# Redesigning a minibinder for a DUF985 protein

The target, a DUF985 domain-containing protein: MTGLDRLIDHYALQPHPEGGWFAETYRADTTVDTPNGPRAASTAILFLLASGNVSHLHRIASDEIWHFYEGGPLLIHELRDGDVHITRLSPDHPQHVVPAGTWFGARPAPGADYALVGCTVAPGFDFADFELAEKGPLLADAGWSRAAQDVIKTMCAS

The starting binder, a helical chain of 63 residues: MSESEILEEKANEGLKRAIRALMKEYKVPPELVEEIERILAGDPTSDEFFRILRMLQDWLRSQ

This is the structural model for those sequences.
């Protein structure tokens, strides 16, 4: 059993459709109204990205807060204003908010074996709000920087 | 079988379970369930899993 297998078993993680492994640890009983219908007030997951795993570019209709727990640094890539902005999540910078509607993805920094993080979504996560980016449609927008184009080409699921 | 191959099979089986759970939760119509199950039976590639997710998203958005 690998160290990765031990973490997956210990936290009862399941594969996530965007990439990596996760478990939902909290879903609020209180609901709030949103333009897309009612949602839990908040949800939280544990999220594990091993070396070579990619949280592929996606967006949701809520803010998503990332919390660093253990492992190596994690690089969060956000597409904004025709460019890519990279946040290094680590013990020295343990928290970052990705605003609703932002195309973003993540991967462990080069040399990191894994990253274990928490993700809090408020209003809570619903698959109906989740969208994986497609490389072709995204690249069809004019005005992406070279760096942003490279992220689109390498971090989209399809 | 290597450790890498074991983990890949675990991920593949987990993704199939997740897709089936989504189809049940959102009460996906039988015709779409049948189409998706044919792909799942064929030992899907990563690209095929992502195609299934888009099929579900497209259907949800048409509701």
């Amino acid at each position: 059993m690998t160290g990765l297998d031990r973490l997956i078993d210990h936290y009862a993680l399941q594969p996530h459709p965007e990439g990596g492994w996760f478990a939902e640890t909290y879903r609020a009983d209180t609901t709030v109204d949103t333009p897309n219908g009612p949602r839990a007030a908040s949800t939280a997951i544990l999220f594990l990205l091993a070396s070579g795993n990619v949280s592929h570019l996606h967006r949701i209709a809520s803010d998503e807060i990332w919390h660093f727990y253990e492992g190596g640094p994690l690089l969060i890539h956000e597409l904004r204003d025709g460019d890519v902005h990279i946040t290094r999540l680590s013990p020295d910078h343990p928290q970052h908010v990705v605003p609703a509607g932002t195309w973003f993805g993540a991967r462990p920094a080069p040399g990191a074996d894994y990253a274990l993080v928490g993700c809090t979504v408020a209003p809570g996560f619903d698959f109906a709000d989740f969208e994986l980016a497609e490389k072709g449609p995204l690249l069809a927008d004019a005005g992406w920087s070279r760096a942003a184009q490279d992220v689109i080409k390498t971090m989209c699921a399809s | 079988m290597s450790e890498s191959e074991i983990l890949e099979e675990k991920a593949n089986e987990g993704l199939k379970r997740a897709i089936r759970a989504l189809m049940k939760e959102y009460k996906v119509p039988p015709e779409l369930v049948e189409e998706i199950e044919r792909i799942l039976a064929g030992d899907p590639t990563s690209d095929e899993f992502f195609r299934i997710l888009r099929m579900l998203q497209d259907w949800l958005r048409s509701q």

The site on the target includes a strand and loop region from Q14 to F22, a stretch from D126 to E134, and the terminal A157 and S158. The binder's first helix lies against the target's W21 and P15, its third faces L132 and E134, and both meet F127.

Every structure and binding outcome here is computed, and none has been measured. Each round alters the template, meaning the best design so far, and is compared with it. Changes are always to the binder.

## Round 1: F50Y, L53R and R54K

The variant with F50Y, L53R and R54K is predicted to be a much weaker binder. It cannot be placed reliably, so its contacts are unknown. In the template, the binder's L53 sits among the target's P17, F127 and L132. A charge there is plausibly costly, though any of the changes could contribute.

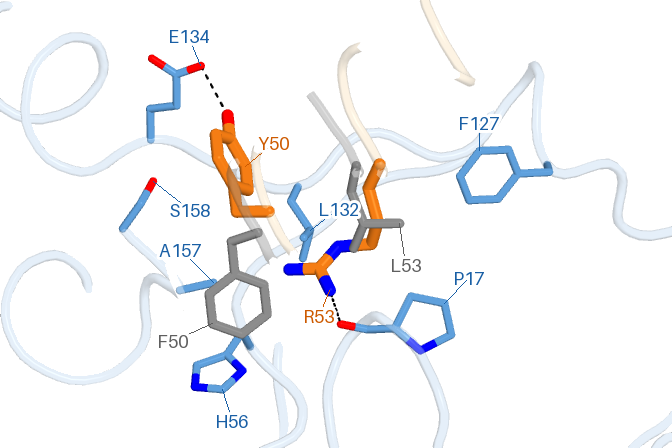
L53R and F50Y near the target's P17, F127 and L132, with old side chains gray, new ones orange and target residues blue. Here and below, any dashes link polar atoms that lie close in one sampled model; the text goes by what most predictions agree on, which may be fewer bonds.

## Round 2: F50V, R54K and R61Y

Together, F50V, R54K and R61Y seem to hurt predicted binding badly, again leaving no trustworthy placement. Valine offers the target's L132 and A157 less surface, and lysine may not reproduce arginine's bonds to both E134 and S158. The causes cannot be separated.

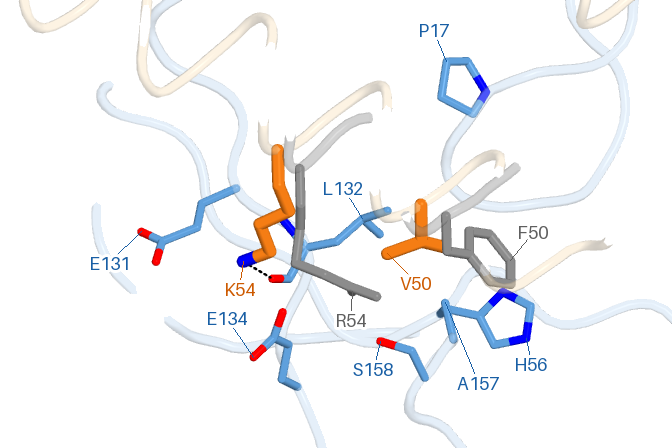
F50V and R54K near the target's L132, E134, A157 and S158.

## Round 3: A11I and F50I

A11I with F50I stabilizes the modelled complex. In the first helix, I11 keeps alanine's contact with the target's W21 and reaches P15 as well. In the third, I50 retains the target's A157 but loses L132. The added hydrophobic contact at position 11 may explain the gain, although neither change is tested alone here. Both enter the template.

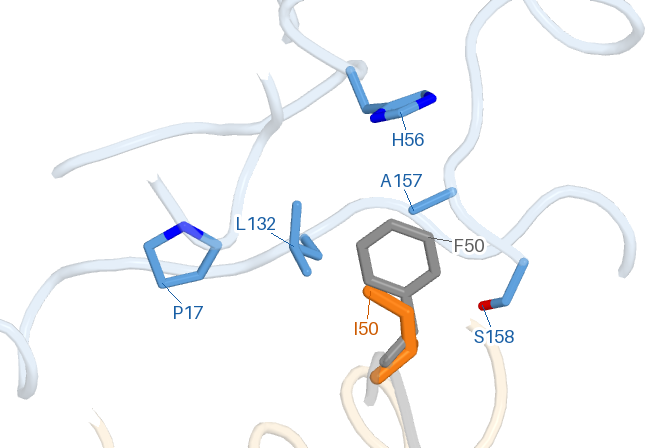
F50I beside the target's L132 and A157.

## Round 4: R17M and Q57S

With R17M and Q57S, predicted affinity declines. Methionine gives up a hydrogen bond to the target's Q14. Serine still bonds to the backbone of the target's F130 but no longer lies against F127. New contacts from the binder's I50 and L53 apparently do not compensate, and the template stays.

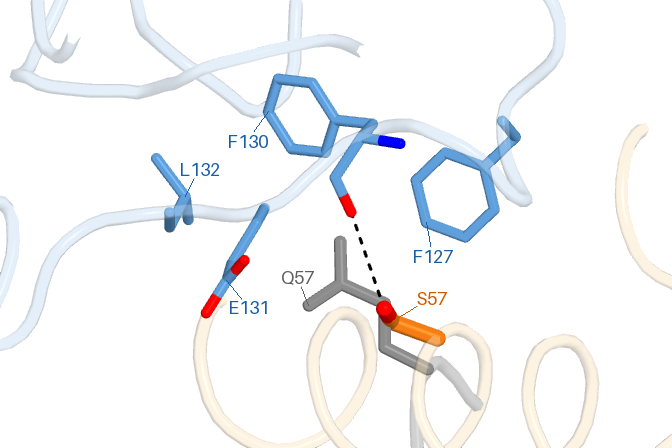
Q57S beside the target's F127 and F130.

## Round 5: L7Y

The L7Y variant is predicted to bind about as well as the template. Tyrosine rests against the target's W21, as leucine does, and adds a hydrogen bond to it. Such a bond may gain little where water can supply the same interaction. Leucine stays.

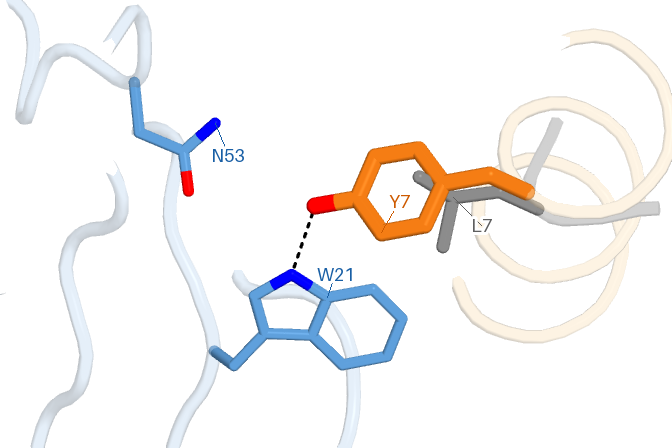
L7Y near the target's W21 and N53.

## Round 6: A18Y

A18Y seems to help predicted binding greatly. Alanine at this first-helix position has no lasting contact, whereas tyrosine lies against the target's P17 and F22. Aromatic rings pair well with proline and phenylalanine, so Y18 probably fills an unused hydrophobic patch. The binder's I50 also reaches the target's S158, and its Q57 gains a hydrogen bond to the F127 backbone. Y18 joins the template.

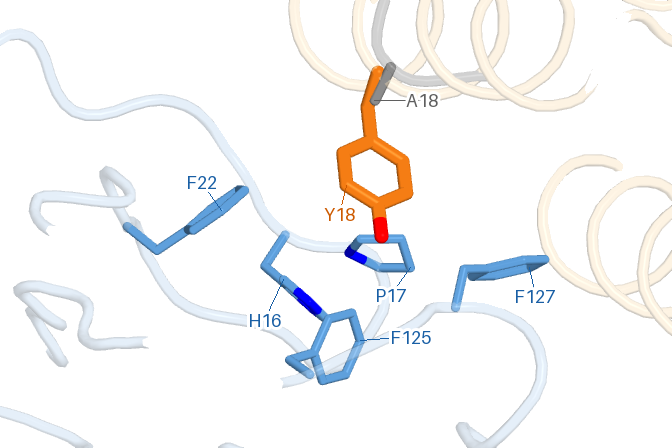
A18Y among the target's H16, P17 and F22.

## Round 7: R61A

R61A leaves the stability of the modelled complex essentially unchanged. In this template, the arginine near the end of the third helix only grazes the target's F130 and E131, so alanine has little to lose. The change is not kept.

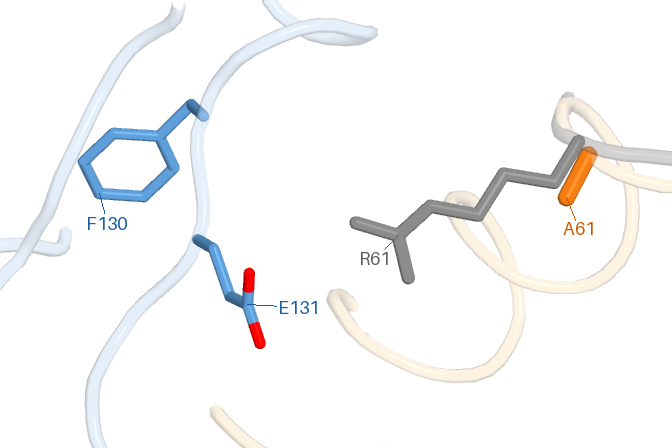
R61A near the target's F130 and E131.

## Round 8: R54L and Q57S

With R54L and Q57S, predicted affinity falls sharply. Leucine still touches the target's E134 but can form neither the salt bridge to it nor the hydrogen bond to S158. Serine keeps its bond to the target's F130 backbone while losing both its packing and its backbone bond with F127. Either loss could matter.

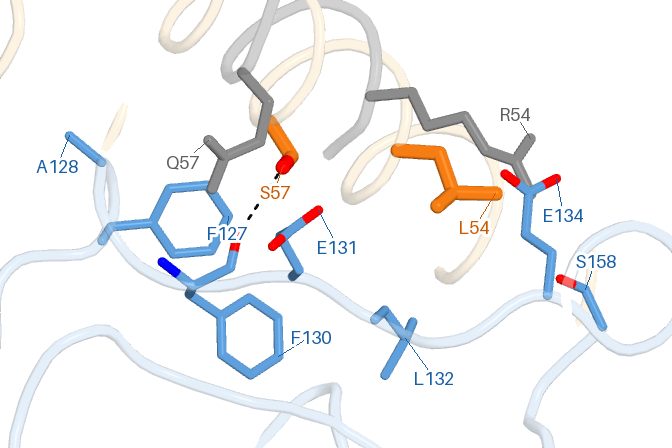
R54L and Q57S near the target's F127, F130, E134 and S158.

## Round 9: L22V, I50F and Q57S

The variant with L22V, I50F and Q57S is predicted to be a far weaker binder, and its placement is uncertain. The template's L22 and Q57 both touch the target's F127. Shortening both may leave that ring poorly covered, though the role of I50F is unresolved here.

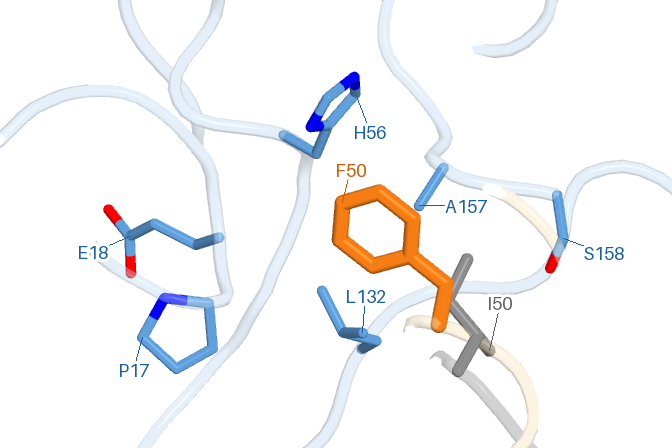
I50F near the target's L132, A157 and S158.

## Round 10: L15A and I50V

L15A with I50V seems to do heavy damage to predicted binding. The binder's L15 spans the target's P15, H16 and P17, while alanine reaches only P15. Valine loses isoleucine's firm contact with the target's A157 and S158. The binder's R17 and Q57 also lose hydrogen bonds, suggesting that trimming these hydrophobic side chains loosens the wider interface.

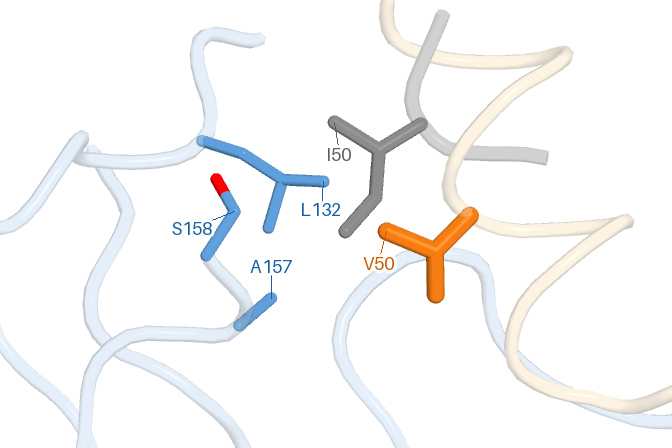
I50V near the target's L132, A157 and S158.

## Round 11: K10R and I50F

K10R with I50F leaves the modelled complex about as stable as before. Where lysine makes only glancing contact, arginine lies against the target's I8 and W21 and forms a salt bridge with D9. F50 reaches the target's L132 and E134, but the binder's R54 loses its E134 packing and S158 bond. Gains and losses may cancel, and neither change is kept.

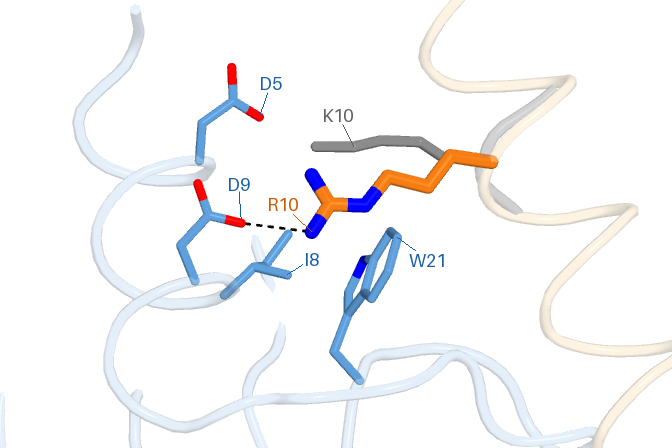
K10R among the target's D5, I8, D9 and W21.

## Round 12: Y26E

With Y26E, predicted affinity drops steeply. Tyrosine, late in the first helix, lies against the target's D126 and F127 and hydrogen bonds to D126 and the F127 backbone. Glutamate loses all of this and sets a negative charge beside D126. The binder's L56 also loses touch with F127. Lost packing and charge repulsion probably both contribute.

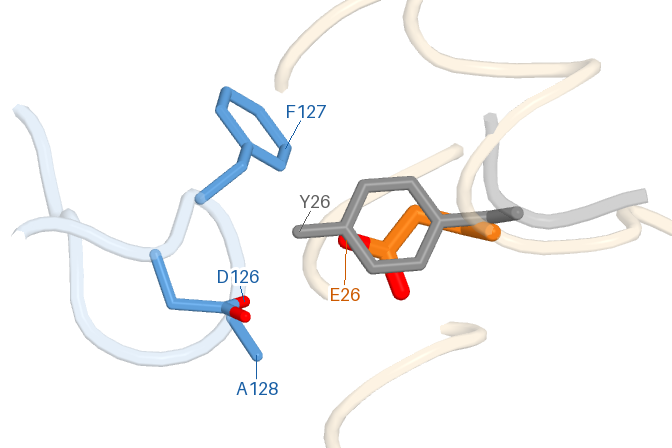
Y26E beside the target's D126 and F127.

## Round 13: K10V and Q57R

The variant with K10V and Q57R is predicted to be a roughly equivalent binder. Valine settles against the target's W21. Arginine trades glutamine's contacts with the target's F127 and F130 for packing and a salt bridge with E131. Position 57 may therefore accept another long polar side chain, although V10 could mask a cost. The template stands.

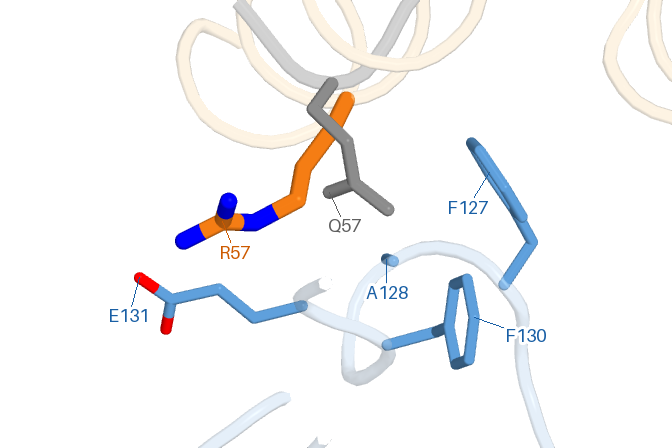
Q57R near the target's F127, F130 and E131.

## Round 14: L22F and L60I

L22F with L60I seems to hurt predicted binding severely, and no dependable arrangement emerges. Both template leucines touch the target's F127, and L60 also meets A128. The replacements remain hydrophobic, so shape is the likelier problem, whether from the bulkier ring or from isoleucine's branch near the backbone.

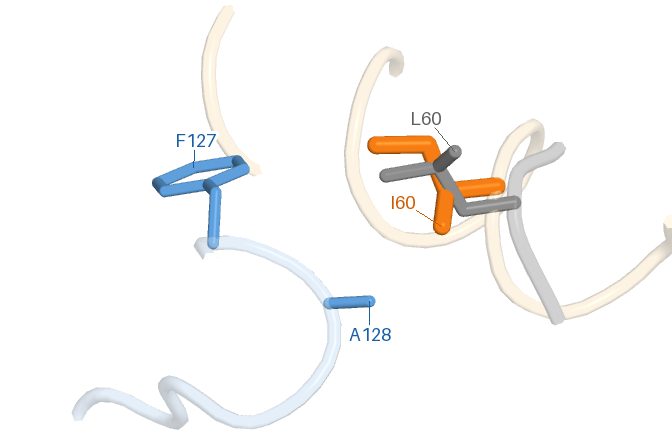
L60I beside the target's F127 and A128.

## Round 15: L7M, L53I and R61K

L7M, L53I and R61K together stabilize the modelled complex. Methionine keeps the target's W21 and adds I8, isoleucine preserves contact with P17 and F127, and lysine forms a salt bridge with E131. The binder's R54 also gains hydrogen bonds to the backbone of the target's L132 and A133, while its Q57 loses one to F127. No single change can be credited, and all three enter the template.

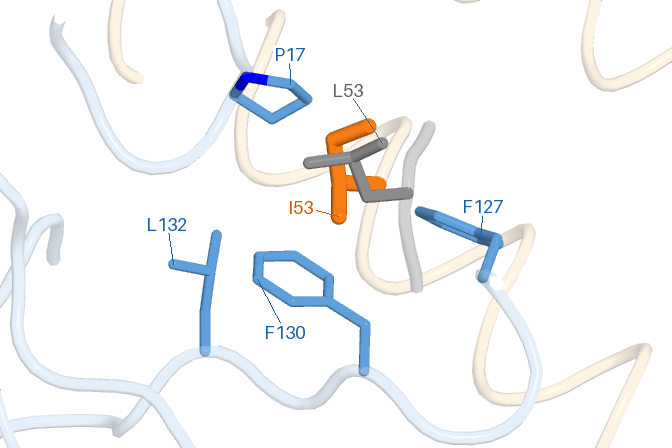
L53I among the target's P17, F127, F130 and L132.

## Round 16: I11N, R54E and Q57W

With I11N, R54E and Q57W, predicted affinity declines drastically, and the binder's position becomes unreliable. Each change has a plausible cost. Asparagine brings a polar group to the target's P15 and W21, glutamate replaces the positive partner of E134 with a like charge, and tryptophan may crowd F127 and F130.

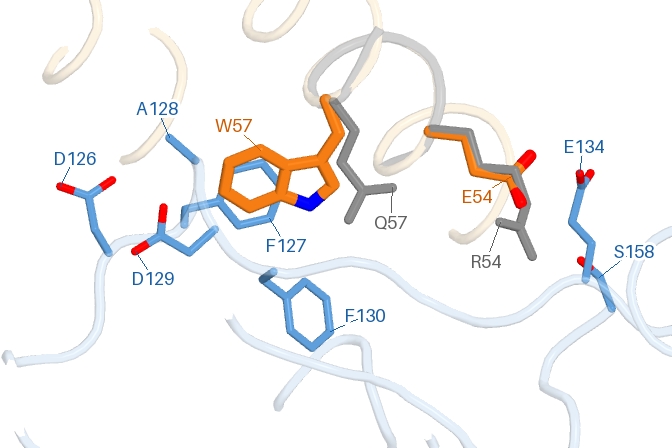
Q57W and R54E, laid onto the earlier design's pose, near the target's F127, F130 and E134.

## Round 17: I50F

The I50F variant is predicted to match the template closely. Phenylalanine keeps the target's L132 and A157 and adds E134 and S158, but the binder's R54 loses some of its contacts with A133, E134 and S158. The two binder side chains appear to compete for one surface. Isoleucine stays.

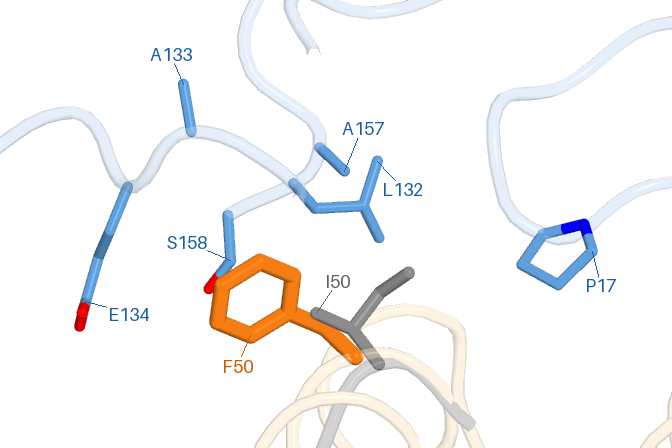
I50F near the target's L132, E134, A157 and S158.

## Round 18: I50F and Q57S

I50F with Q57S seems to hurt predicted binding greatly. F50 still meets the target's L132 and A157, but serine only brushes F127 and F130, losing glutamine's packing and backbone hydrogen bond. The binder's L15 also slips from the target's H16 and P17. Because I50F alone makes little difference, the comparison points to Q57S, whose side chain is probably too short.

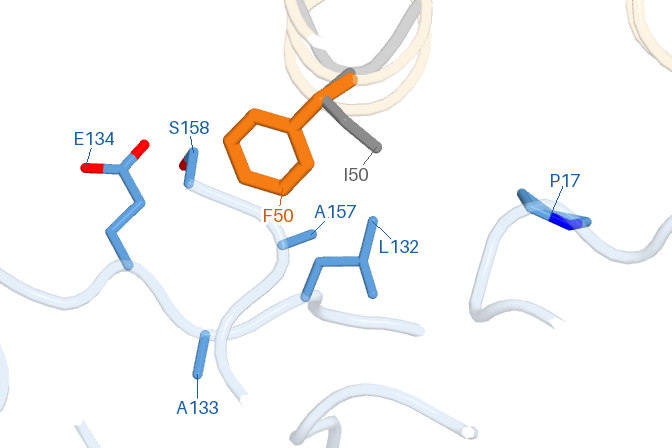
I50F near the target's L132, A157 and S158.

## The final design

The best design is the template from round 15: MSESEIMEEKINEGLKRYIRALMKEYKVPPELVEEIERILAGDPTSDEFIRIIRMLQDWLKSQ

It carries L7M, A11I, A18Y, F50I, L53I and R61K. It is predicted to bind far better than the starting design, and its interface is modelled with confidence.

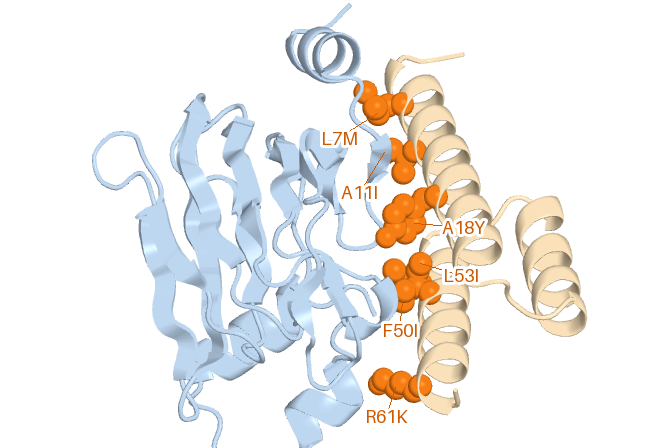
The final complex, with the target pale blue, the binder pale orange and side chains that differ from the start as orange spheres.

## What this target wants from a binder

The predictions favor hydrophobic cover from the first helix. The binder's M7 and I11 meet the target's W21, while L15 and an aromatic ring at position 18 lie along H16 and P17. A18Y gives the clearest single gain.

Around the target's F127, they favor leucines at binder positions 22, 56 and 60, isoleucine or leucine at 53, and tyrosine at 26, which also bonds to D126. Position 50 accepts isoleucine or phenylalanine. The favored polar anchors are arginine at 54, facing the target's E134, and a long side chain such as glutamine at 57. Positions 7, 10 and 61 appear more forgiving.

The clearest things to avoid are glutamate at 26 and serine at 57. Replacing R54, shrinking positions 15 or 50, putting a charge at 53 and reshaping the leucines at 22 or 60 also accompany large predicted losses, though only in combination with other changes.